Student: The target is heme-degrading monooxygenase 2 from Pseudomonadota: MSYIAMNRFKVVLGKEEEFEEVWRQREGRLNEMKGYQEFRMLKGPATDDYRLYSSHTTWASEEDFIAWTKSQQFRDAHKNAGNSGTKGLMAGPPQFEGFQTVLHESV

The starting binder is an antibody Fv: VH: QVQLVQSGAEVKKPGASVKVSCKASGYTFSIFLTHWVRQAPGQGLEWMGWILPIFNIKNYAQKVQGRVTMTADTSTSTAYMDLRSLRSDDTAVYYCARLDHLDNVYVWGQGTTVTVSS VL: DIVMTQTPLSLSVTPGQPASISCKSSQSLLSKLGKQMLYWYLQKPGQPPQLLIYEASNRFSGVPDRFSGSGSGTDFTLKISRVEAEDVGIYYCMQGLVITVTFGQGTKVEIK

Which part of the target is the site?

Tutor: It is mostly a helical surface from E62 to K79, with acidic E62, E63 and D64, basic K70 and R75, and hydrophobic F65, I66, W68 and F74. Nearby are loop residues M33 and K34 and strand residue F96. All structures and binding outcomes here are computed predictions, not measurements.

HC and LC mark the antibody's heavy and light chains, residues without a prefix are the target's, and each chain is numbered sequentially. Every variant is built on and compared with the parent sequence, meaning the best design so far.

Student: LC L33Y lies in CDR-L1. The starting design has no reliable placement on the target, so the leucine's contacts are unknown. True or false: this variant is predicted to bind less tightly than the parent sequence.

Tutor: False; it is predicted to bind far more tightly, and becomes the parent sequence. The tyrosine rests against K34 and hydrogen-bonds to its backbone. A broad ring with a hydroxyl probably anchors this loop in a way leucine cannot.

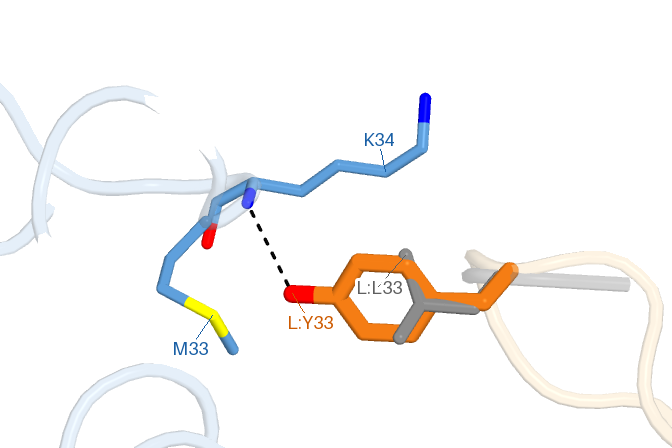
LC L33Y beside target M33 and K34, with the old side chain gray, the new one orange and target residues blue. Each close-up shows one of several predicted models, with close polar atoms joined by dashes; the description keeps to bonds found in a majority of the models.

Student: HC F32, in CDR-H1, lies against R75. Is predicted binding enhanced by HC F32Y?

Tutor: No, it is essentially unaltered, so the parent sequence stays. Tyrosine also lies against R75, suggesting that the ring makes the contact and the hydroxyl adds little.

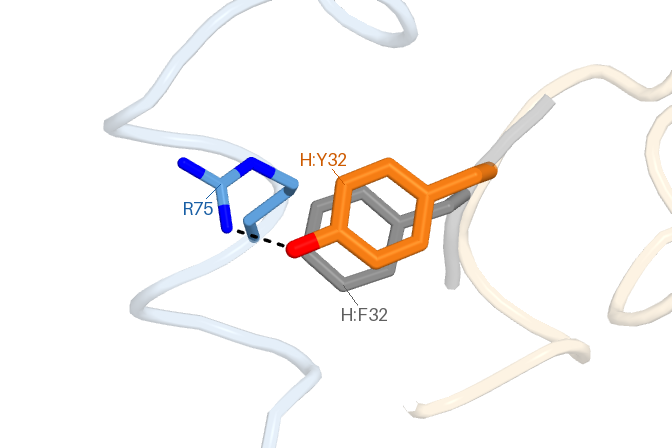
HC F32Y with target R75.

Student: LC Y33 touches K34 and bonds to its backbone. Is the binder improved by LC Y33Q?

Tutor: It appears not; predicted binding worsens. Glutamine still touches K34, but the hydrogen bond is gone. It can donate such bonds, but probably lacks the reach and rigidity to make this one.

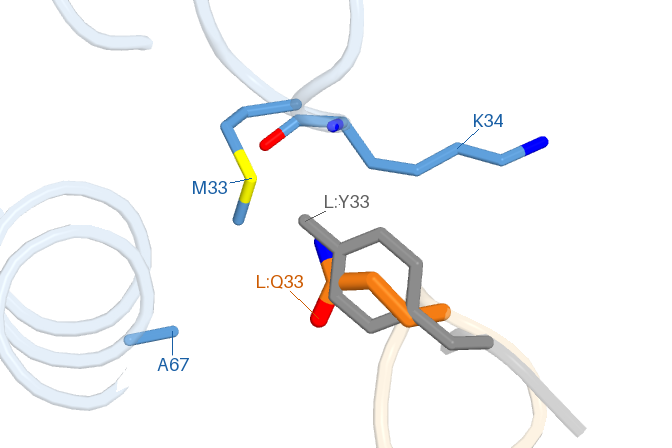
LC Y33Q with target M33, K34 and A67.

Student: In CDR-H1, HC I31 touches R75 and H78, and its backbone hydrogen-bonds to R75. HC F32 also meets R75, while LC G96, in CDR-L3, grazes K70. Categorise HC I31D, HC F32Q and LC G96T together: affinity-enhancing, affinity-reducing or affinity-neutral.

Tutor: Strongly affinity-reducing, by prediction. The antibody can no longer be placed with confidence, so there are no contacts to interpret. Removing two nonpolar side chains beside R75 may be costly, but no single mutation can be blamed.

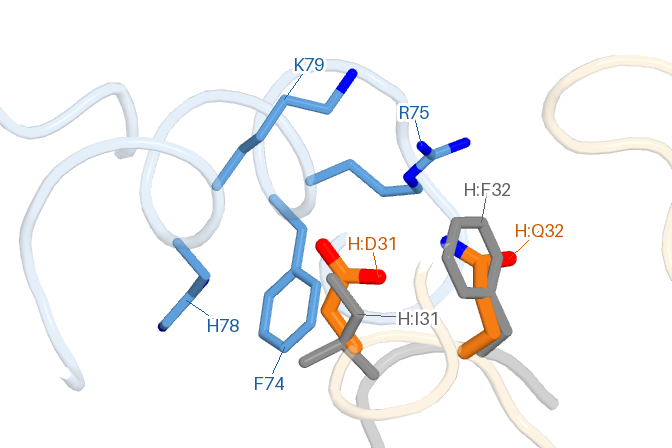
HC I31D and HC F32Q with target F74, R75, H78 and K79.

Student: LC I99, in CDR-L3, sits against E63 and I66. Is binding impaired by LC I99D?

Tutor: No, predicted binding is preserved, though the mutation is not kept. Aspartate retains I66 and loses E63, so the position seems not to need a hydrophobic side chain.

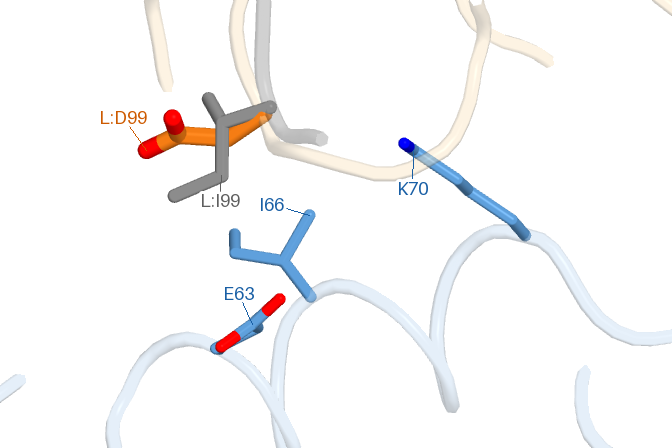
LC I99D with target E63, I66 and K70.

Student: HC L102, in CDR-H3, leans on R75. In your view, is HC L102R a gain or a loss for binding?

Tutor: Seemingly a loss, as modelled. The arginine touches K70 and hydrogen-bonds to its backbone, but brings positive charge close to R75. Elsewhere, HC I31 gains contact with F74, HC F55 with W68, and HC D100 forms a salt bridge with R75, while LC V98 loses its backbone hydrogen bond to K70. The repulsion and the lost bond plausibly outweigh these additions.

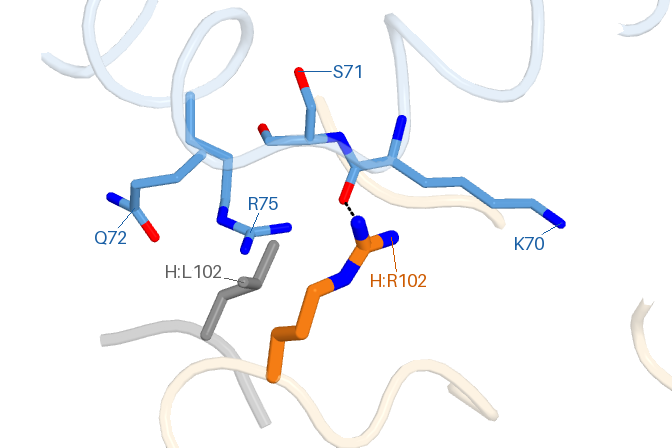
HC L102R with target K70, S71, Q72 and R75.

Student: Take HC I31L, HC D103S and LC Y33T together. HC I31 engages R75 and H78, HC D103 in CDR-H3 just brushes Q72, and LC Y33 holds K34. True or false: this variant is expected to bind less tightly than the parent sequence.

Tutor: True, and the predicted loss is large. No dependable arrangement of the complex emerges. Losing the tyrosine is a reasonable suspect, although the other mutations may contribute.

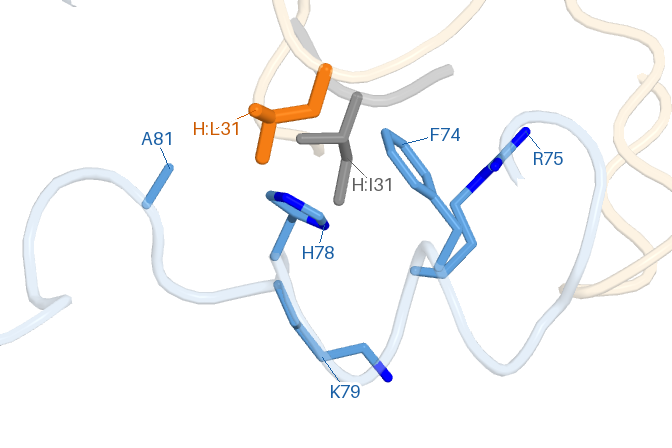
HC I31L, with the variant laid onto the earlier design's pose, beside target F74, R75, H78, K79 and A81.

Student: LC Y33D puts an acid where the ring contacts K34 and bonds to its backbone. Is binding enhanced?

Tutor: No, computed binding is diminished. Aspartate hardly reaches K34 and makes neither the hydrogen bond nor a salt bridge. An opposite charge is apparently of little use on so short a side chain here.

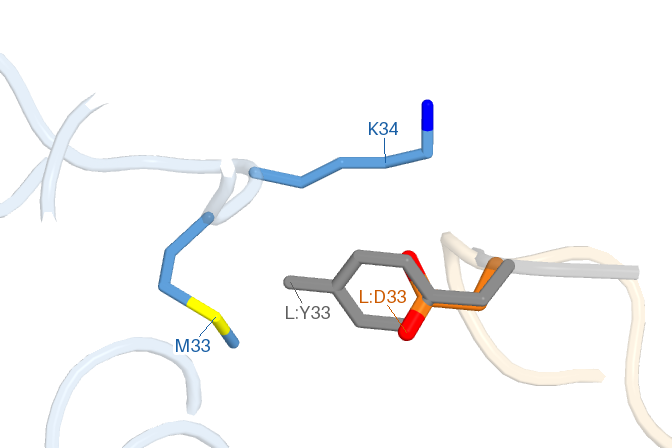
LC Y33D with target M33 and K34.

Student: On the other chain, HC L33 in CDR-H1 rests on K70. Is the binder improved by HC L33H?

Tutor: It appears so, by a large predicted margin, and HC L33H joins LC L33Y in the parent sequence. Histidine keeps the K70 contact and adds T69. Its flat, polar ring probably suits these polar neighbours better than leucine does.

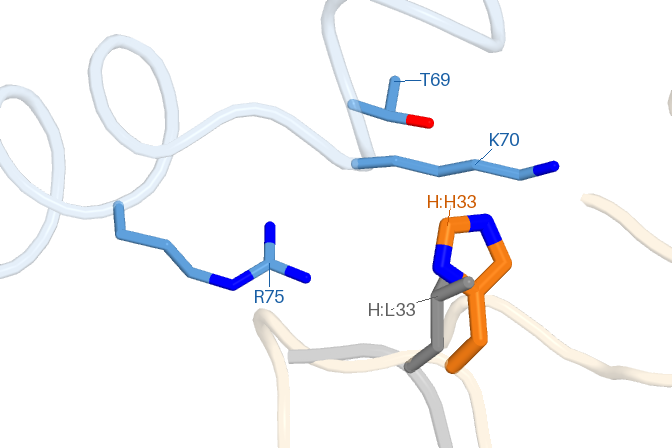
HC L33H with target T69, K70 and R75.

Student: HC H101, in CDR-H3, has no consistent contact with the target. Is HC H101S affinity-enhancing, affinity-reducing or affinity-neutral?

Tutor: Affinity-neutral in the prediction, so histidine stays. Serine finds no lasting partner either, which may explain the indifference. Elsewhere, HC L102 picks up S71 and LC V98 loses its backbone bond to K70.

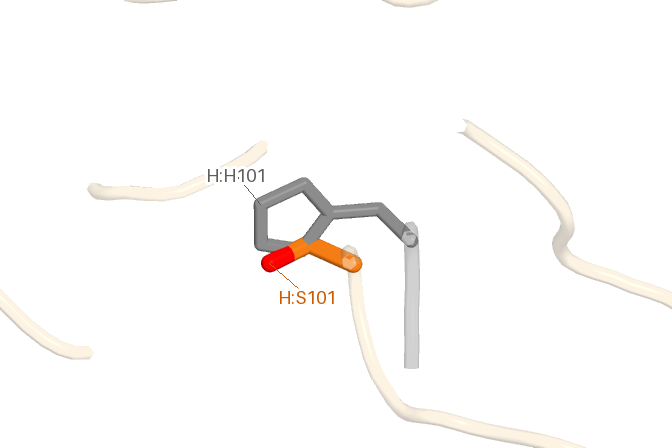
HC H101S, with no target residue close enough to be drawn.

Student: HC F32 meets R75, HC I54 in CDR-H2 meets H78, and HC D103 skims Q72. Is binding impaired by combining HC F32A, HC I54Y and HC D103T?

Tutor: Yes, predicted binding is severely impaired, and the antibody's placement becomes uncertain. Alanine removes the ring beside R75, and tyrosine might crowd H78, but these are guesses, since the mutations' effects cannot be separated.

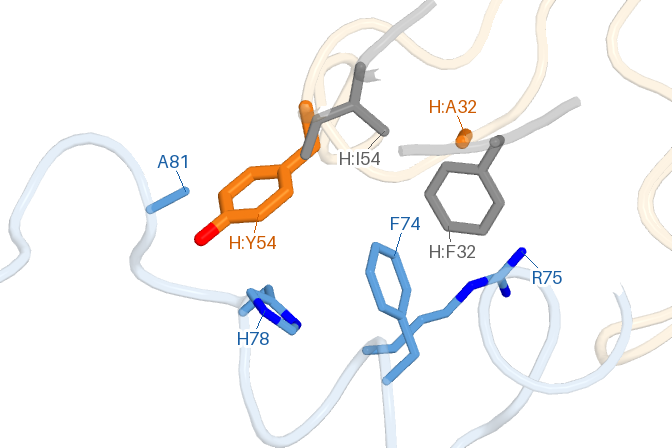
HC I54Y and HC F32A with target F74, R75, H78 and A81.

Student: LC Y33 now lies against both M33 and K34, still bonded to the K34 backbone. Is LC Y33T alone a gain or a loss?

Tutor: Seemingly a large loss in predicted binding. Threonine makes no stable contact with the target. It has a hydroxyl, but presumably cannot deliver it to the loop without the ring. This mutation could therefore account for the earlier loss alongside HC I31L and HC D103S, although the parent sequence differs.

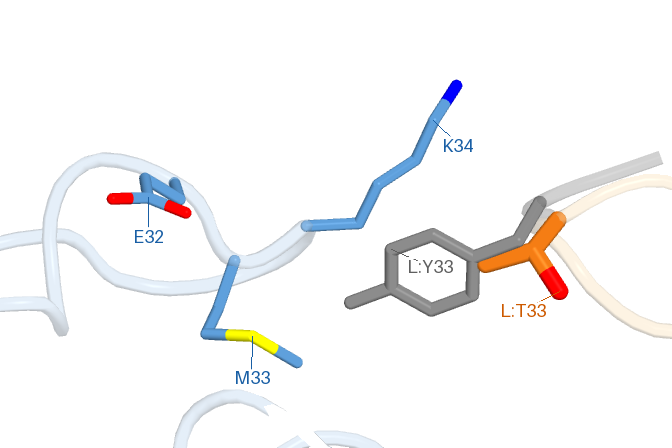
LC Y33T with target E32, M33 and K34.

Student: LC K32, in CDR-L1, touches K34 and forms a salt bridge with D64. In CDR-L3, LC V98 has its backbone bond to K70, and LC I99 touches E62, E63 and I66. True or false: a variant with LC K32R, LC V98L and LC I99K binds less tightly than the parent sequence.

Tutor: False; predicted binding is roughly equal, and none is carried forward. LC R32 keeps both interactions and also presses against D64. LC L98 keeps the backbone bond and reaches E63. LC K99 retains I66, loses E63 and forms a salt bridge with E62, while LC G96 gains a backbone bond to K70. The contacts do not explain why these additions bring no benefit.

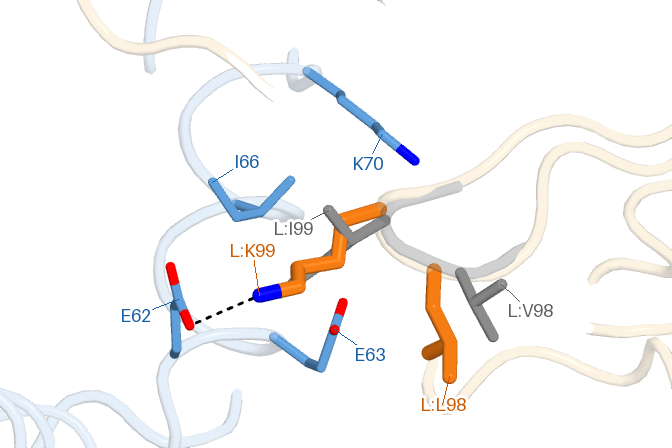
LC I99K and LC V98L with target E62, E63, I66 and K70.

Student: HC L102 still leans on R75. Is binding enhanced by HC L102F?

Tutor: No, modelled binding is essentially unaltered, and leucine stays. Phenylalanine spreads across K70, S71, Q72 and R75, but extra nonpolar surface probably earns little on such a polar patch.

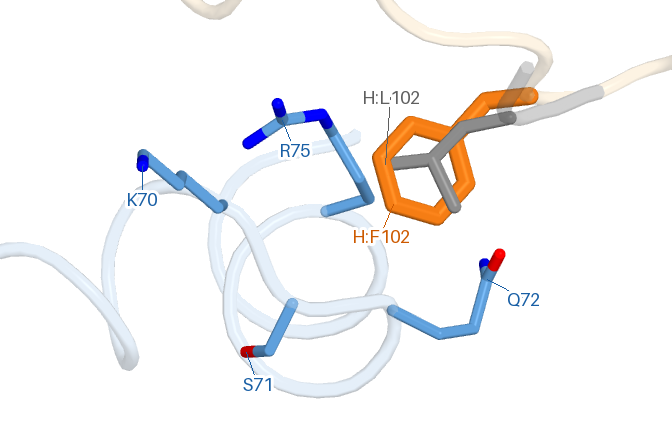
HC L102F with target K70, S71, Q72 and R75.

Student: HC F32 and HC L102 both contact R75, and LC G96 only grazes K70. Is the binder improved by HC F32Y, HC L102D and LC G96D together?

Tutor: It appears so; predicted binding improves, and all three enter the parent sequence. HC Y32 stays against R75, HC D102 forms a salt bridge with R75, and LC D96 forms one with K70. LC V98 also gains contact with E63. Charge pairing is the likely reason, given that HC F32Y alone is neutral in an earlier parent sequence and HC L102R is unfavorable. Neither aspartate is tested alone, so neither can claim the credit.

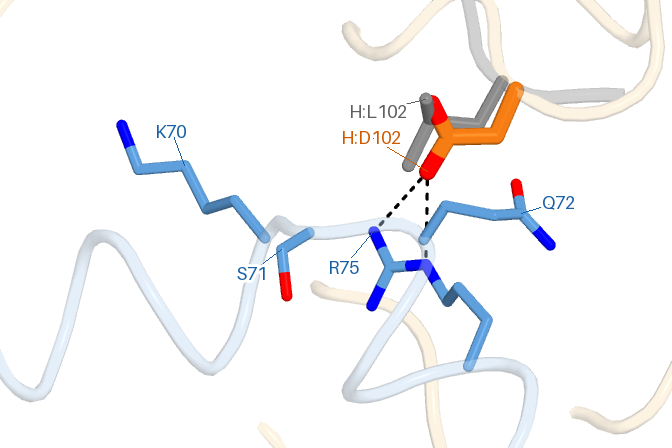
HC L102D with target K70, S71, Q72 and R75.

Student: Which design is best overall?

Tutor: The one carrying HC F32Y, HC L33H, HC L102D, LC L33Y and LC G96D. Its interface is confidently modelled, and it is predicted to bind far better than the start.

Its sequence is: VH: QVQLVQSGAEVKKPGASVKVSCKASGYTFSIYHTHWVRQAPGQGLEWMGWILPIFNIKNYAQKVQGRVTMTADTSTSTAYMDLRSLRSDDTAVYYCARLDHDDNVYVWGQGTTVTVSS VL: DIVMTQTPLSLSVTPGQPASISCKSSQSLLSKYGKQMLYWYLQKPGQPPQLLIYEASNRFSGVPDRFSGSGSGTDFTLKISRVEAEDVGIYYCMQDLVITVTFGQGTKVEIK

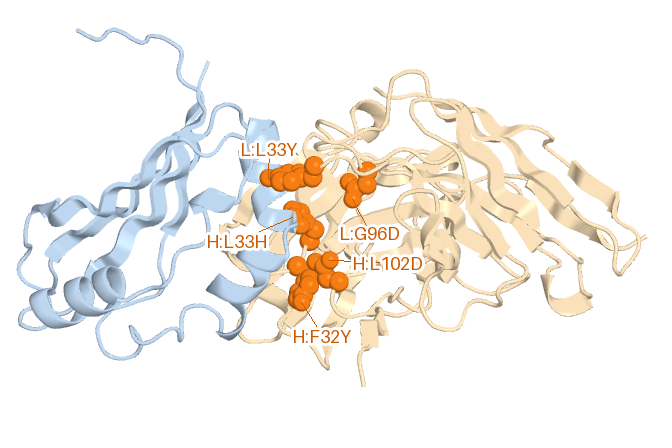
The whole final complex, with the target pale blue, the binder pale orange and side chains that differ from the start as orange spheres.

Student: What does this target want from a binder?

Tutor: The predictions most clearly favor two polar rings: LC Y33, lying against M33 and K34 and bonding to the K34 backbone, and HC H33, which touches T69 and K70 and hydrogen-bonds to T69 in the final design. They also favor, as a set, the acids HC D102 and LC D96 facing R75 and K70, with an aromatic ring at HC 32.

Around these, HC I31 meets R75, H78 and K79, and CDR-H2 supplies a hydrophobic face. HC W50 covers I66, HC L52 meets T69, and HC I54 meets H78. HC F55 sits among F65, W68, T69, F74 and F96, with HC I57 also on F65 and F96. No variant isolates these positions. On the acidic side, LC K32 pairs with D64, while LC 99 tolerates either charge in the variants tried.

The predictions argue against replacing LC Y33 with smaller side chains, putting positive charge at HC 102 beside R75, or changing several nonpolar residues around R75 and H78 at once. They favor matching reach and charge to the site over simply adding contacts.